A phenylalanine on a loop of TssJ, a lipoprotein of the bacterial type VI secretion system, lay against two helices of an 87-residue minibinder. Structures and changes in binding were computed predictions, and none was checked by measurement.

TssJ, the target: MWGKGCAGALLAFGLCGCTGGLDPAMVPVEAKISGTVWFRGPWPPPDSLLDLRVVAFQVYPPTNVLEEVLGGRALFSERLPAAPSVERASYEITVPQPPMVFRYIIVAQQYGPDIFRHWRVIGVYTRDTVSYRPDSLWVEPGGVYPNVNIQVDFERLPPQPFP

The starting binder: GEEEEEEEEEEREIRLLKEIITALVDFIYNNYYRYFEEDGLEEDFERIIRMFRRRFRRTNSPRKLRYLLFLLIEFLKLVIRYAERRQ

This is the structural model for those sequences.
């Protein structure tokens, strides 16, 4: 309950930040990452499409998809549609505690039943689809980053970073 | 005062969230460990469990604890799916 004393009148600390350190600007304003994933080439069999997500890692290379996500060092989208008729899918990732820097934003596929090891990268946010060097994204409080687009070519997968 | 009441409410929320997270982590471990052990994945499973235990004990922000609970629920979904495929 900020501003209780000042506000006998409401003041306006929602407006002005009167006592600096207690104003709402101290609370992180979430940011959003979004974009389109484009799919080309033959889709893998349905029994190898157990999960399909955009994942934004703070580190490159990451050690493990699940450990980075559950450890709070990576964020993920809702599950992407995975069917042969899908040519593109939109995605969104909410960034709850900006600022953050994401150094490796990818499409991850769970291709088998081992929830720890059976993940592969099928697309990378990059300016260079020859090397697949990942682009970084600096995310600021309240920022909206709508064009984080990823190409997936099932006939030419990027280098796999997991040991 | 009002600050003391707000601090007490926040402290109660933190305690409640930590109790829920502890119970859920223990539930996941006690009920699903064996499925991973049978497949030689117990070390990976235990590492995730230890990570959750470490993180929630060191966190005193209700917002961060609620996010941790969200992640734990997502992990539970993966574990349930894994166990169901074993049936």
């Amino acid at each position: 309950m900020w501003g209780k004393g000042c506000a006998g009148a409401l003041l306006a600390f929602g407006l002005c930040g009167c006592t600096g350190g207690l104003d709402p600007a101290m609370v992180p304003v979430e940011a959003k990452i979004s974009g389109t994933v484009w799919f080309r080439g033959p889709w893998p069999p349905p029994d190898s499409l157990l999960d399909l997500r955009v994942v934004a890692f703070q580190v490159y290379p990451p050690t493990n998809v699940l450990e980075e996500v559950l450890g709070g060092r990576a964020l993920f989208s809702e599950r992407l549609p995975a069917a042969p008729s899908v040519e593109r899918a939109s995605y969104e990732i909410t960034v709850p505690q900006p600022p953050m820097v994401f150094r490796y934003i990818i499409v991850a596929q769970q291709y088998g039943p081992d929830i720890f090891r059976h993940w592969r990268v099928i697309g990378v946010y990059t300016r260079d689809t020859v090397s697949y060097r990942p682009d970084s994204l600096w995310v600021e409080p309240g920022g909206v980053y709508p064009n984080v687009n990823i190409q997936v070519d099932f006939e030419r997968l990027p280098p796999q970073p997991f040991p | 005062g009002e600050e003391e009441e707000e601090e007490e409410e926040e402290e109660r929320e933190i305690r409640l969230l930590k109790e829920i997270i502890t119970a859920l982590v223990d539930f996941i471990y006690n009920n699903y460990y064996r499925y991973f052990e049978e497949d030689g994945l117990e070390e990976d499973f235990e590492r995730i469990i230890r990570m959750f235990r470490r993180r929630f004990r060191r966190t005193n922000s209700p917002r961060k604890l609620r996010y941790l609970l969200f992640l734990l629920i997502e992990f539970l979904k993966l574990v349930i799916r894994y166990a169901e495929r074993r049936q």

That residue, target Phe116, touched binder Phe36 on helix 1 and Leu41, Asp44, Phe45 and Ile48 on helix 2. Nearby, binder Ile48, Met51, Phe52, Leu71 and Phe75 gathered around Leu70 on a target helix. Each mutant was made from the working design, the best so far, and compared with it. All replacements were in the binder.

The first mutant combined p.Arg63Asp, p.Leu78Glu and p.Arg85Val on helix 3. Predicted effect on affinity: strongly detrimental. The binder shifted, Asp63 only grazed target Gln97, and Val85 lost the arginine's contact with target Leu50. Leu78 had lightly touched target Asp51, Leu66 and Ile115, whereas Glu78 brought a negative charge close to Asp51. Repulsion was a plausible cause, though it was not isolated.

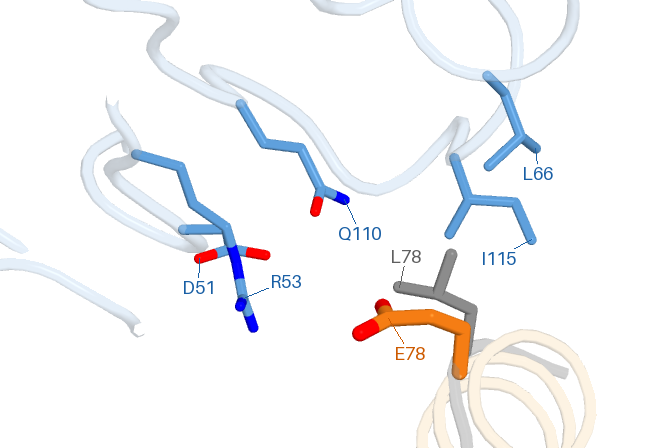
The p.Leu78Glu replacement near target Asp51, Leu66 and Ile115, with the old side chain gray, the new one orange and target residues blue. Each close-up shows one of several predicted models, with close polar atoms joined by dashes; the discussion ignores those that don't recur across predictions.

With p.Tyr82Leu on helix 3, binding was expected to decrease. The tyrosine had rested on target Pro113 and Ile115, which leucine hardly reached. The binder moved, losing the packing of its Phe45 on target Phe116 and the hydrogen bond from its Arg81 to target Gln110. This loop seemed to need the ring's reach.

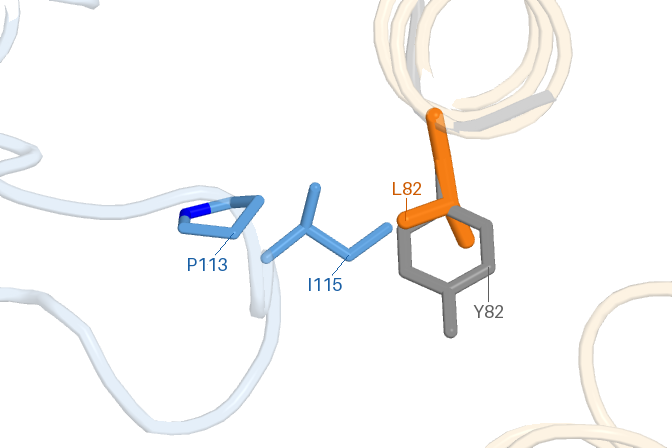
The p.Tyr82Leu replacement beside target Pro113 and Ile115.

The helix 1 mutant p.Glu6Trp was predicted to bind as well as the working design. Glutamate had no lasting target contact, and tryptophan merely brushed target Ala12. Binder Phe45 left target Phe116 without evident cost.

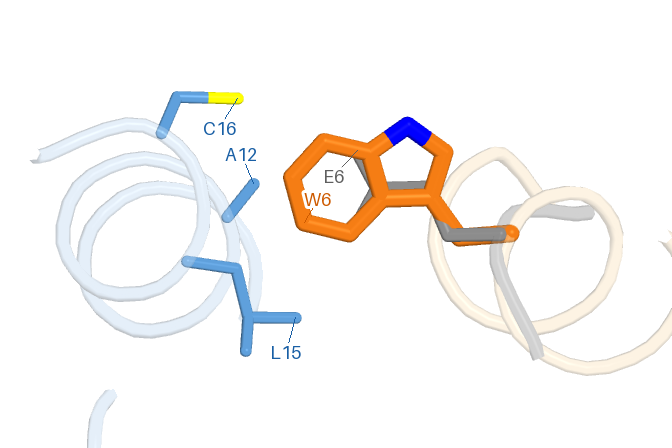
The p.Glu6Trp replacement near target Ala12, Leu15 and Cys16.

For p.Glu6Leu with p.Phe45His and p.Phe52His, the predicted effect on affinity was severely detrimental. The complex could not be modelled reliably, so the new contacts were unknown. The two helix 2 phenylalanines had covered target Phe116 and Leu70, respectively. Polar histidines may have suited these oily surfaces, or the binder's own core, poorly.

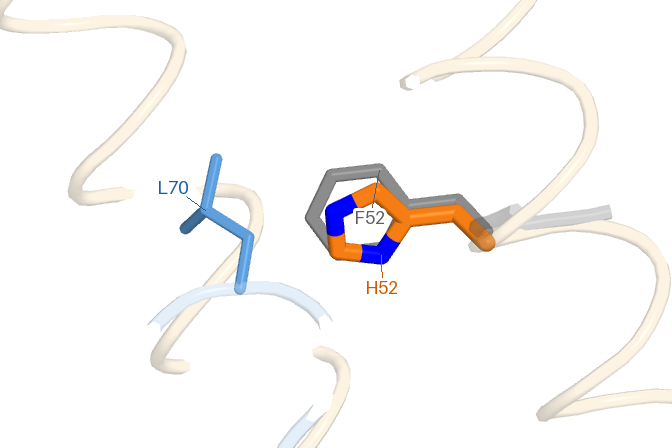
The p.Phe52His replacement near target Leu70, overlaid on the earlier pose.

After p.Arg85Ala, binding was expected to stay level. Alanine gave up the arginine's packing on target Leu50, so that contact appeared dispensable. Its loss was therefore unlikely to explain the first mutant on its own.

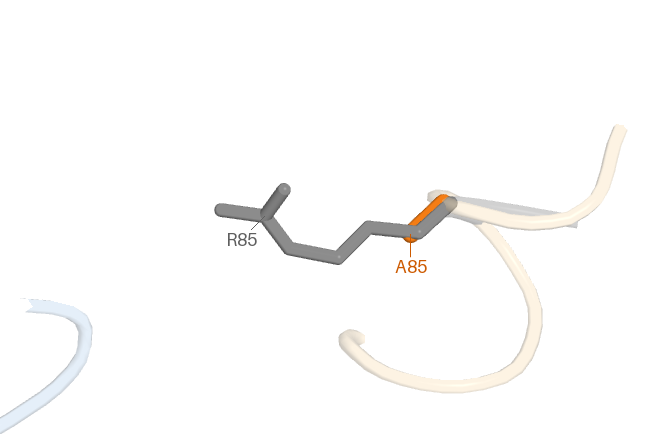
The p.Arg85Ala replacement, with no target residue close enough to draw.

The p.Arg55Val mutant, on helix 2, was modelled as an equivalent binder. Arginine had hydrogen-bonded to the backbone of target Leu70 and Gly71 and lain against Gly71, while valine made no steady contact. Such bonds may gain little when water can serve instead.

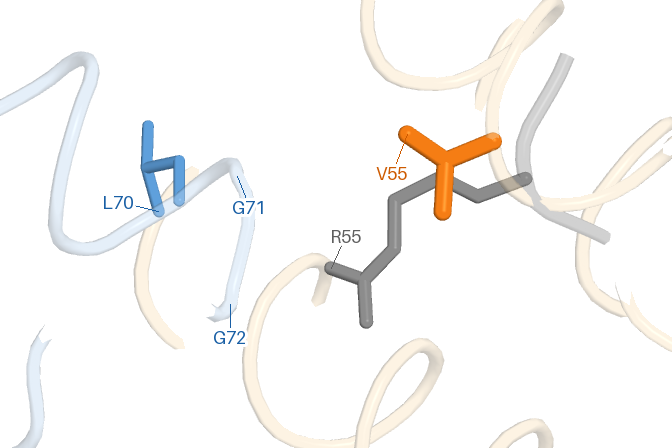
The p.Arg55Val replacement beside target Leu70, Gly71 and Gly72.

Effect of p.Glu6Asp on affinity: none expected. The shorter acid skimmed target Thr19 and Gly20, where glutamate had held nothing. Like the tryptophan result, this suggested that binder position 6 mattered little.

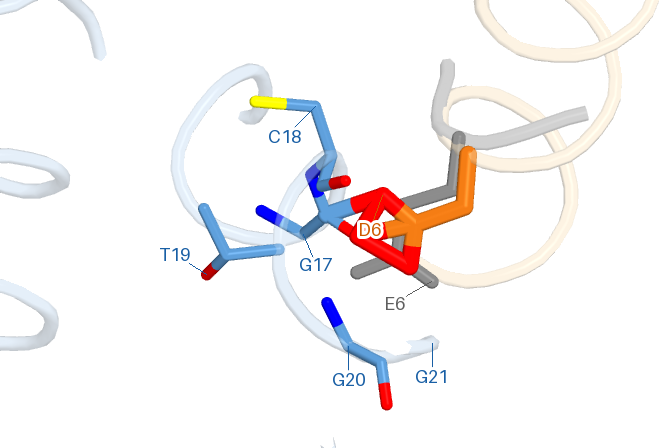
The p.Glu6Asp replacement near target Thr19 and Gly20.

Once p.Leu41Trp was introduced on helix 2, binding was expected to fall. Tryptophan kept the leucine's contacts with target Asp114 and Phe116 and added target Pro113. However, binder Tyr82 lost Pro113, and binder Arg81 lost its hydrogen bond to target Gln110. The bulky ring seemed to compete with its neighbours for the same loop.

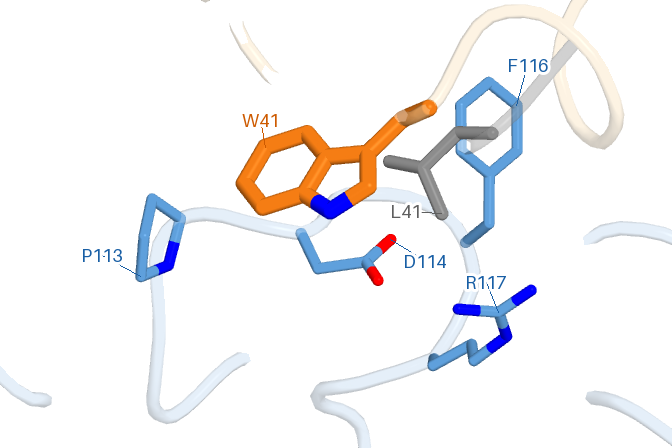
The p.Leu41Trp replacement against target Pro113, Asp114 and Phe116.

The mutant carrying p.Glu2Trp, p.Arg63Gln and p.Arg81Phe was predicted to be a weaker binder. Position 2 lost target Lys4, and position 63 traded packing on target Gln97 for a backbone hydrogen bond. Phe81 lay on target Arg79, relieving a pairing of like charges but giving up the salt bridge to target Asp51 and the bond to Gln110. As the binder shifted, its Tyr67 gained target Pro96, while its Phe70 and Tyr82 lost target Phe76 and Pro113, respectively. The broken salt bridge was one possible cause among several.

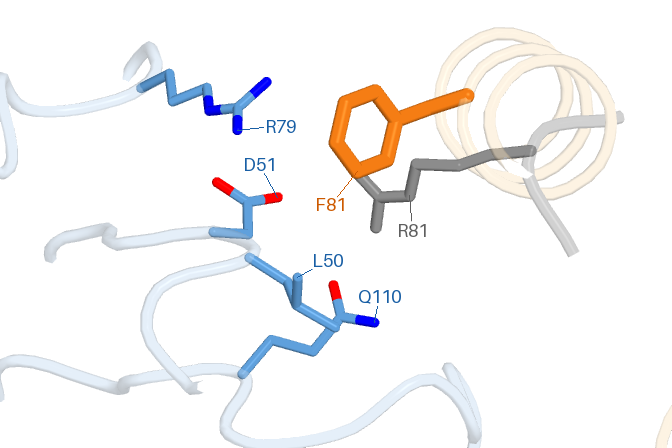
The p.Arg81Phe replacement near target Asp51, Arg79 and Gln110.

For p.Glu2Gly, p.Ile14Ala and p.Phe27Tyr together, all on helix 1, no effect on affinity was expected. Glycine dropped the contact with target Lys4, and the other two positions had no steady contact before or after. The binder moved and its Phe45 again left target Phe116, so neither lost contact looked essential.

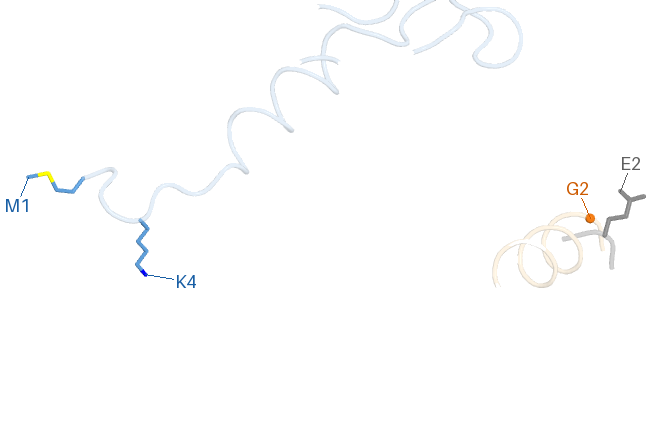
The p.Glu2Gly replacement near target Met1 and Lys4.

With p.Leu41Phe, p.Phe45Leu and p.Met51Phe on helix 2, binding was expected to drop sharply. Phe41 kept target Asp114 but lost Phe116, which Leu45 scarcely touched. Phe51 retained the methionine's contacts with target Leu70 and Gly71. The shifted binder gained a contact from Tyr67 to target Leu75, but its Phe75 left target Leu70, and its Glu74 and Arg81 approached like charges, target Glu78 and Arg53. Looser packing at both hydrophobic patches probably contributed, with no single replacement identifiable as the cause.

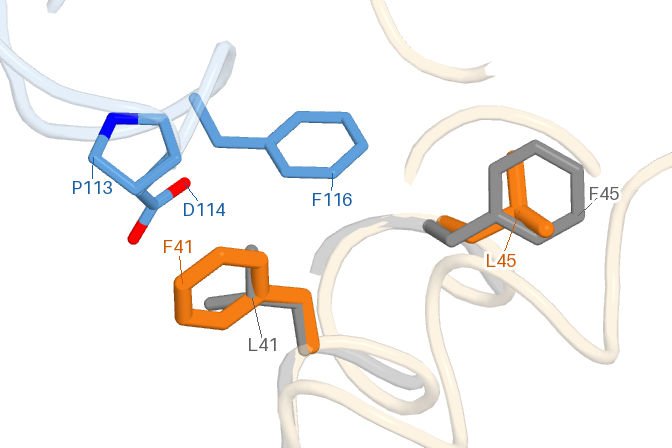
The p.Leu41Phe and p.Phe45Leu replacements near target Pro113, Asp114 and Phe116.

The p.Arg63Lys mutant was computed to match the working design in affinity. Lysine lay against target Gln97 as arginine had, consistent with one long, positive side chain standing in for another.

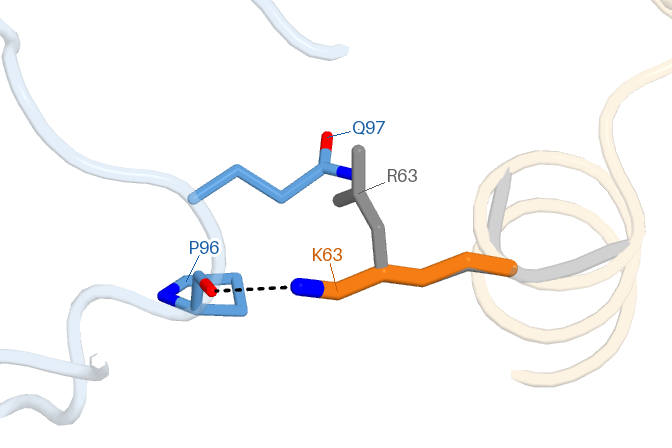
The p.Arg63Lys replacement beside target Pro96 and Gln97.

Predicted effect of p.Leu71Tyr on affinity: beneficial. This helix 3 leucine had rested on target Leu70, whereas tyrosine spread over target Val69, Leu75 and Phe76. Binder Ile48 moved from target Leu70 to Leu66, Met51 gained target Glu67, and Phe70 released target Phe76. Binder Arg63 left target Gln97 and bonded to the backbone of Pro28. The longer side chain's reach may have accounted for the gain. This mutant became the working design.

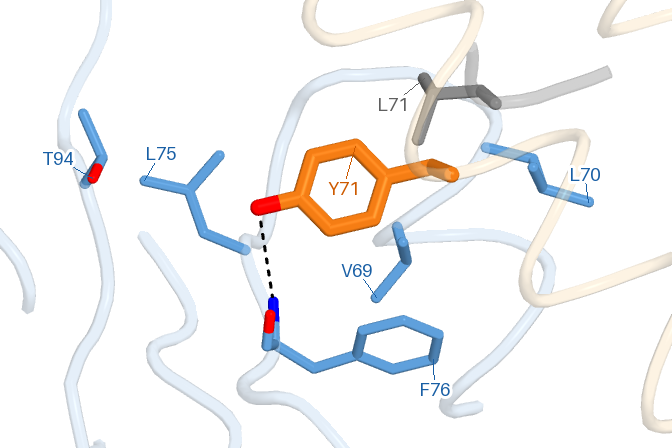
The p.Leu71Tyr replacement among target Val69, Leu70, Leu75 and Phe76.

When p.Arg63His, p.Tyr71Arg and p.Arg85Leu were added, binding was expected to rise further. His63 exchanged the arginine's contacts with target Pro28 and Pro96 for packing and hydrogen bonds with target Gln97. Arg71 left the tyrosine's hydrophobic patch, lay along target Gly71 and Gly72, and bonded to the backbone of target Leu70. Leu85 let go of target Leu50.

In the shifted pose, binder Ile48 returned to target Leu70 and Tyr67 reached target Gly72. Binder Phe36 and Phe45 lost target Ile115 and Phe116, respectively, and Arg55 neared the like-charged target Arg73. Glycines leave backbone accessible, which may have suited Arg71, but credit could not be divided. All three replacements entered the working design.

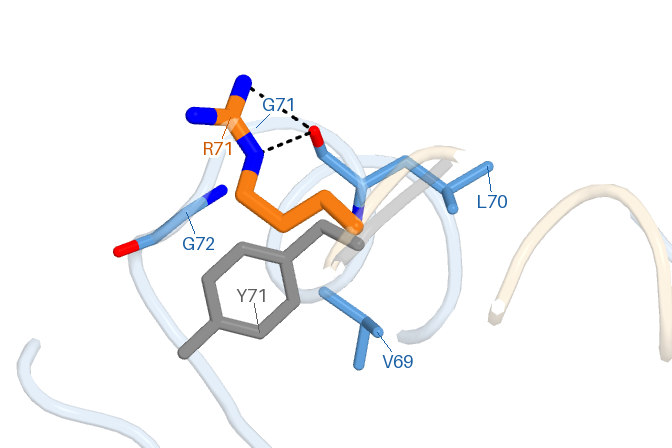
The p.Tyr71Arg replacement beside target Leu70, Gly71 and Gly72.

The mutant with p.Ile48Trp, p.His63Ser and p.Arg71Tyr was predicted to bind more weakly than that design. Trp48 kept target Leu70 and added Phe116, but Ser63 made only glancing contact with target Gln97. Tyr71 lay on target Val69, Gly72 and Leu75 without the arginine's backbone bond. The binder shifted and gained packing on target Leu50, Leu66 and Phe76, yet its Tyr67 lost target Gly72 and its Arg81 lost the salt bridge to target Asp51. Extra packing apparently did not repay the lost polar contacts. Tyrosine had helped earlier, so it could not simply be blamed.

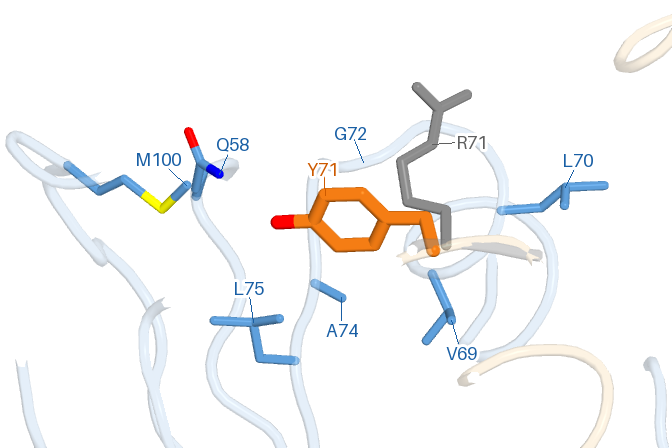
The p.Arg71Tyr replacement near target Val69, Gly72 and Leu75.

The best design overall differed from the start by p.Arg63His, p.Leu71Arg and p.Arg85Leu. It was predicted to bind more strongly, with a confidently modelled interface.

Its sequence: GEEEEEEEEEEREIRLLKEIITALVDFIYNNYYRYFEEDGLEEDFERIIRMFRRRFRRTNSPHKLRYLLFRLIEFLKLVIRYAELRQ

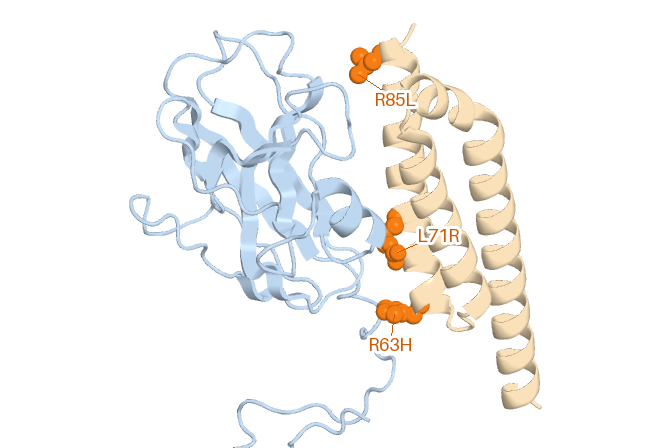
The final complex, with the target pale blue, the binder pale orange and the changed side chains as orange spheres.

The predictions favored hydrophobic cover on two parts of TssJ. Binder Phe36, Leu41 and Tyr82 covered target Ile115 and Phe116, beside a salt bridge from binder Asp44 to target Arg117. Binder Ile48, Met51 and Phe75 covered target Leu70. Around these patches, the preferred design had Arg81 paired with target Asp51, His63 bonded to target Gln97, and a long side chain at 71, where tyrosine outperformed leucine and arginine did best as part of a combination. Binder positions 6, 55 and 85 tolerated individual changes.

Tryptophan at binder position 41 and leucine at 82 were each disfavored alone. With less certainty, because they came in combinations, the predictions also argued against an acid at 78 near target Asp51, histidines at 45 and 52, and removing the positive charge at 81.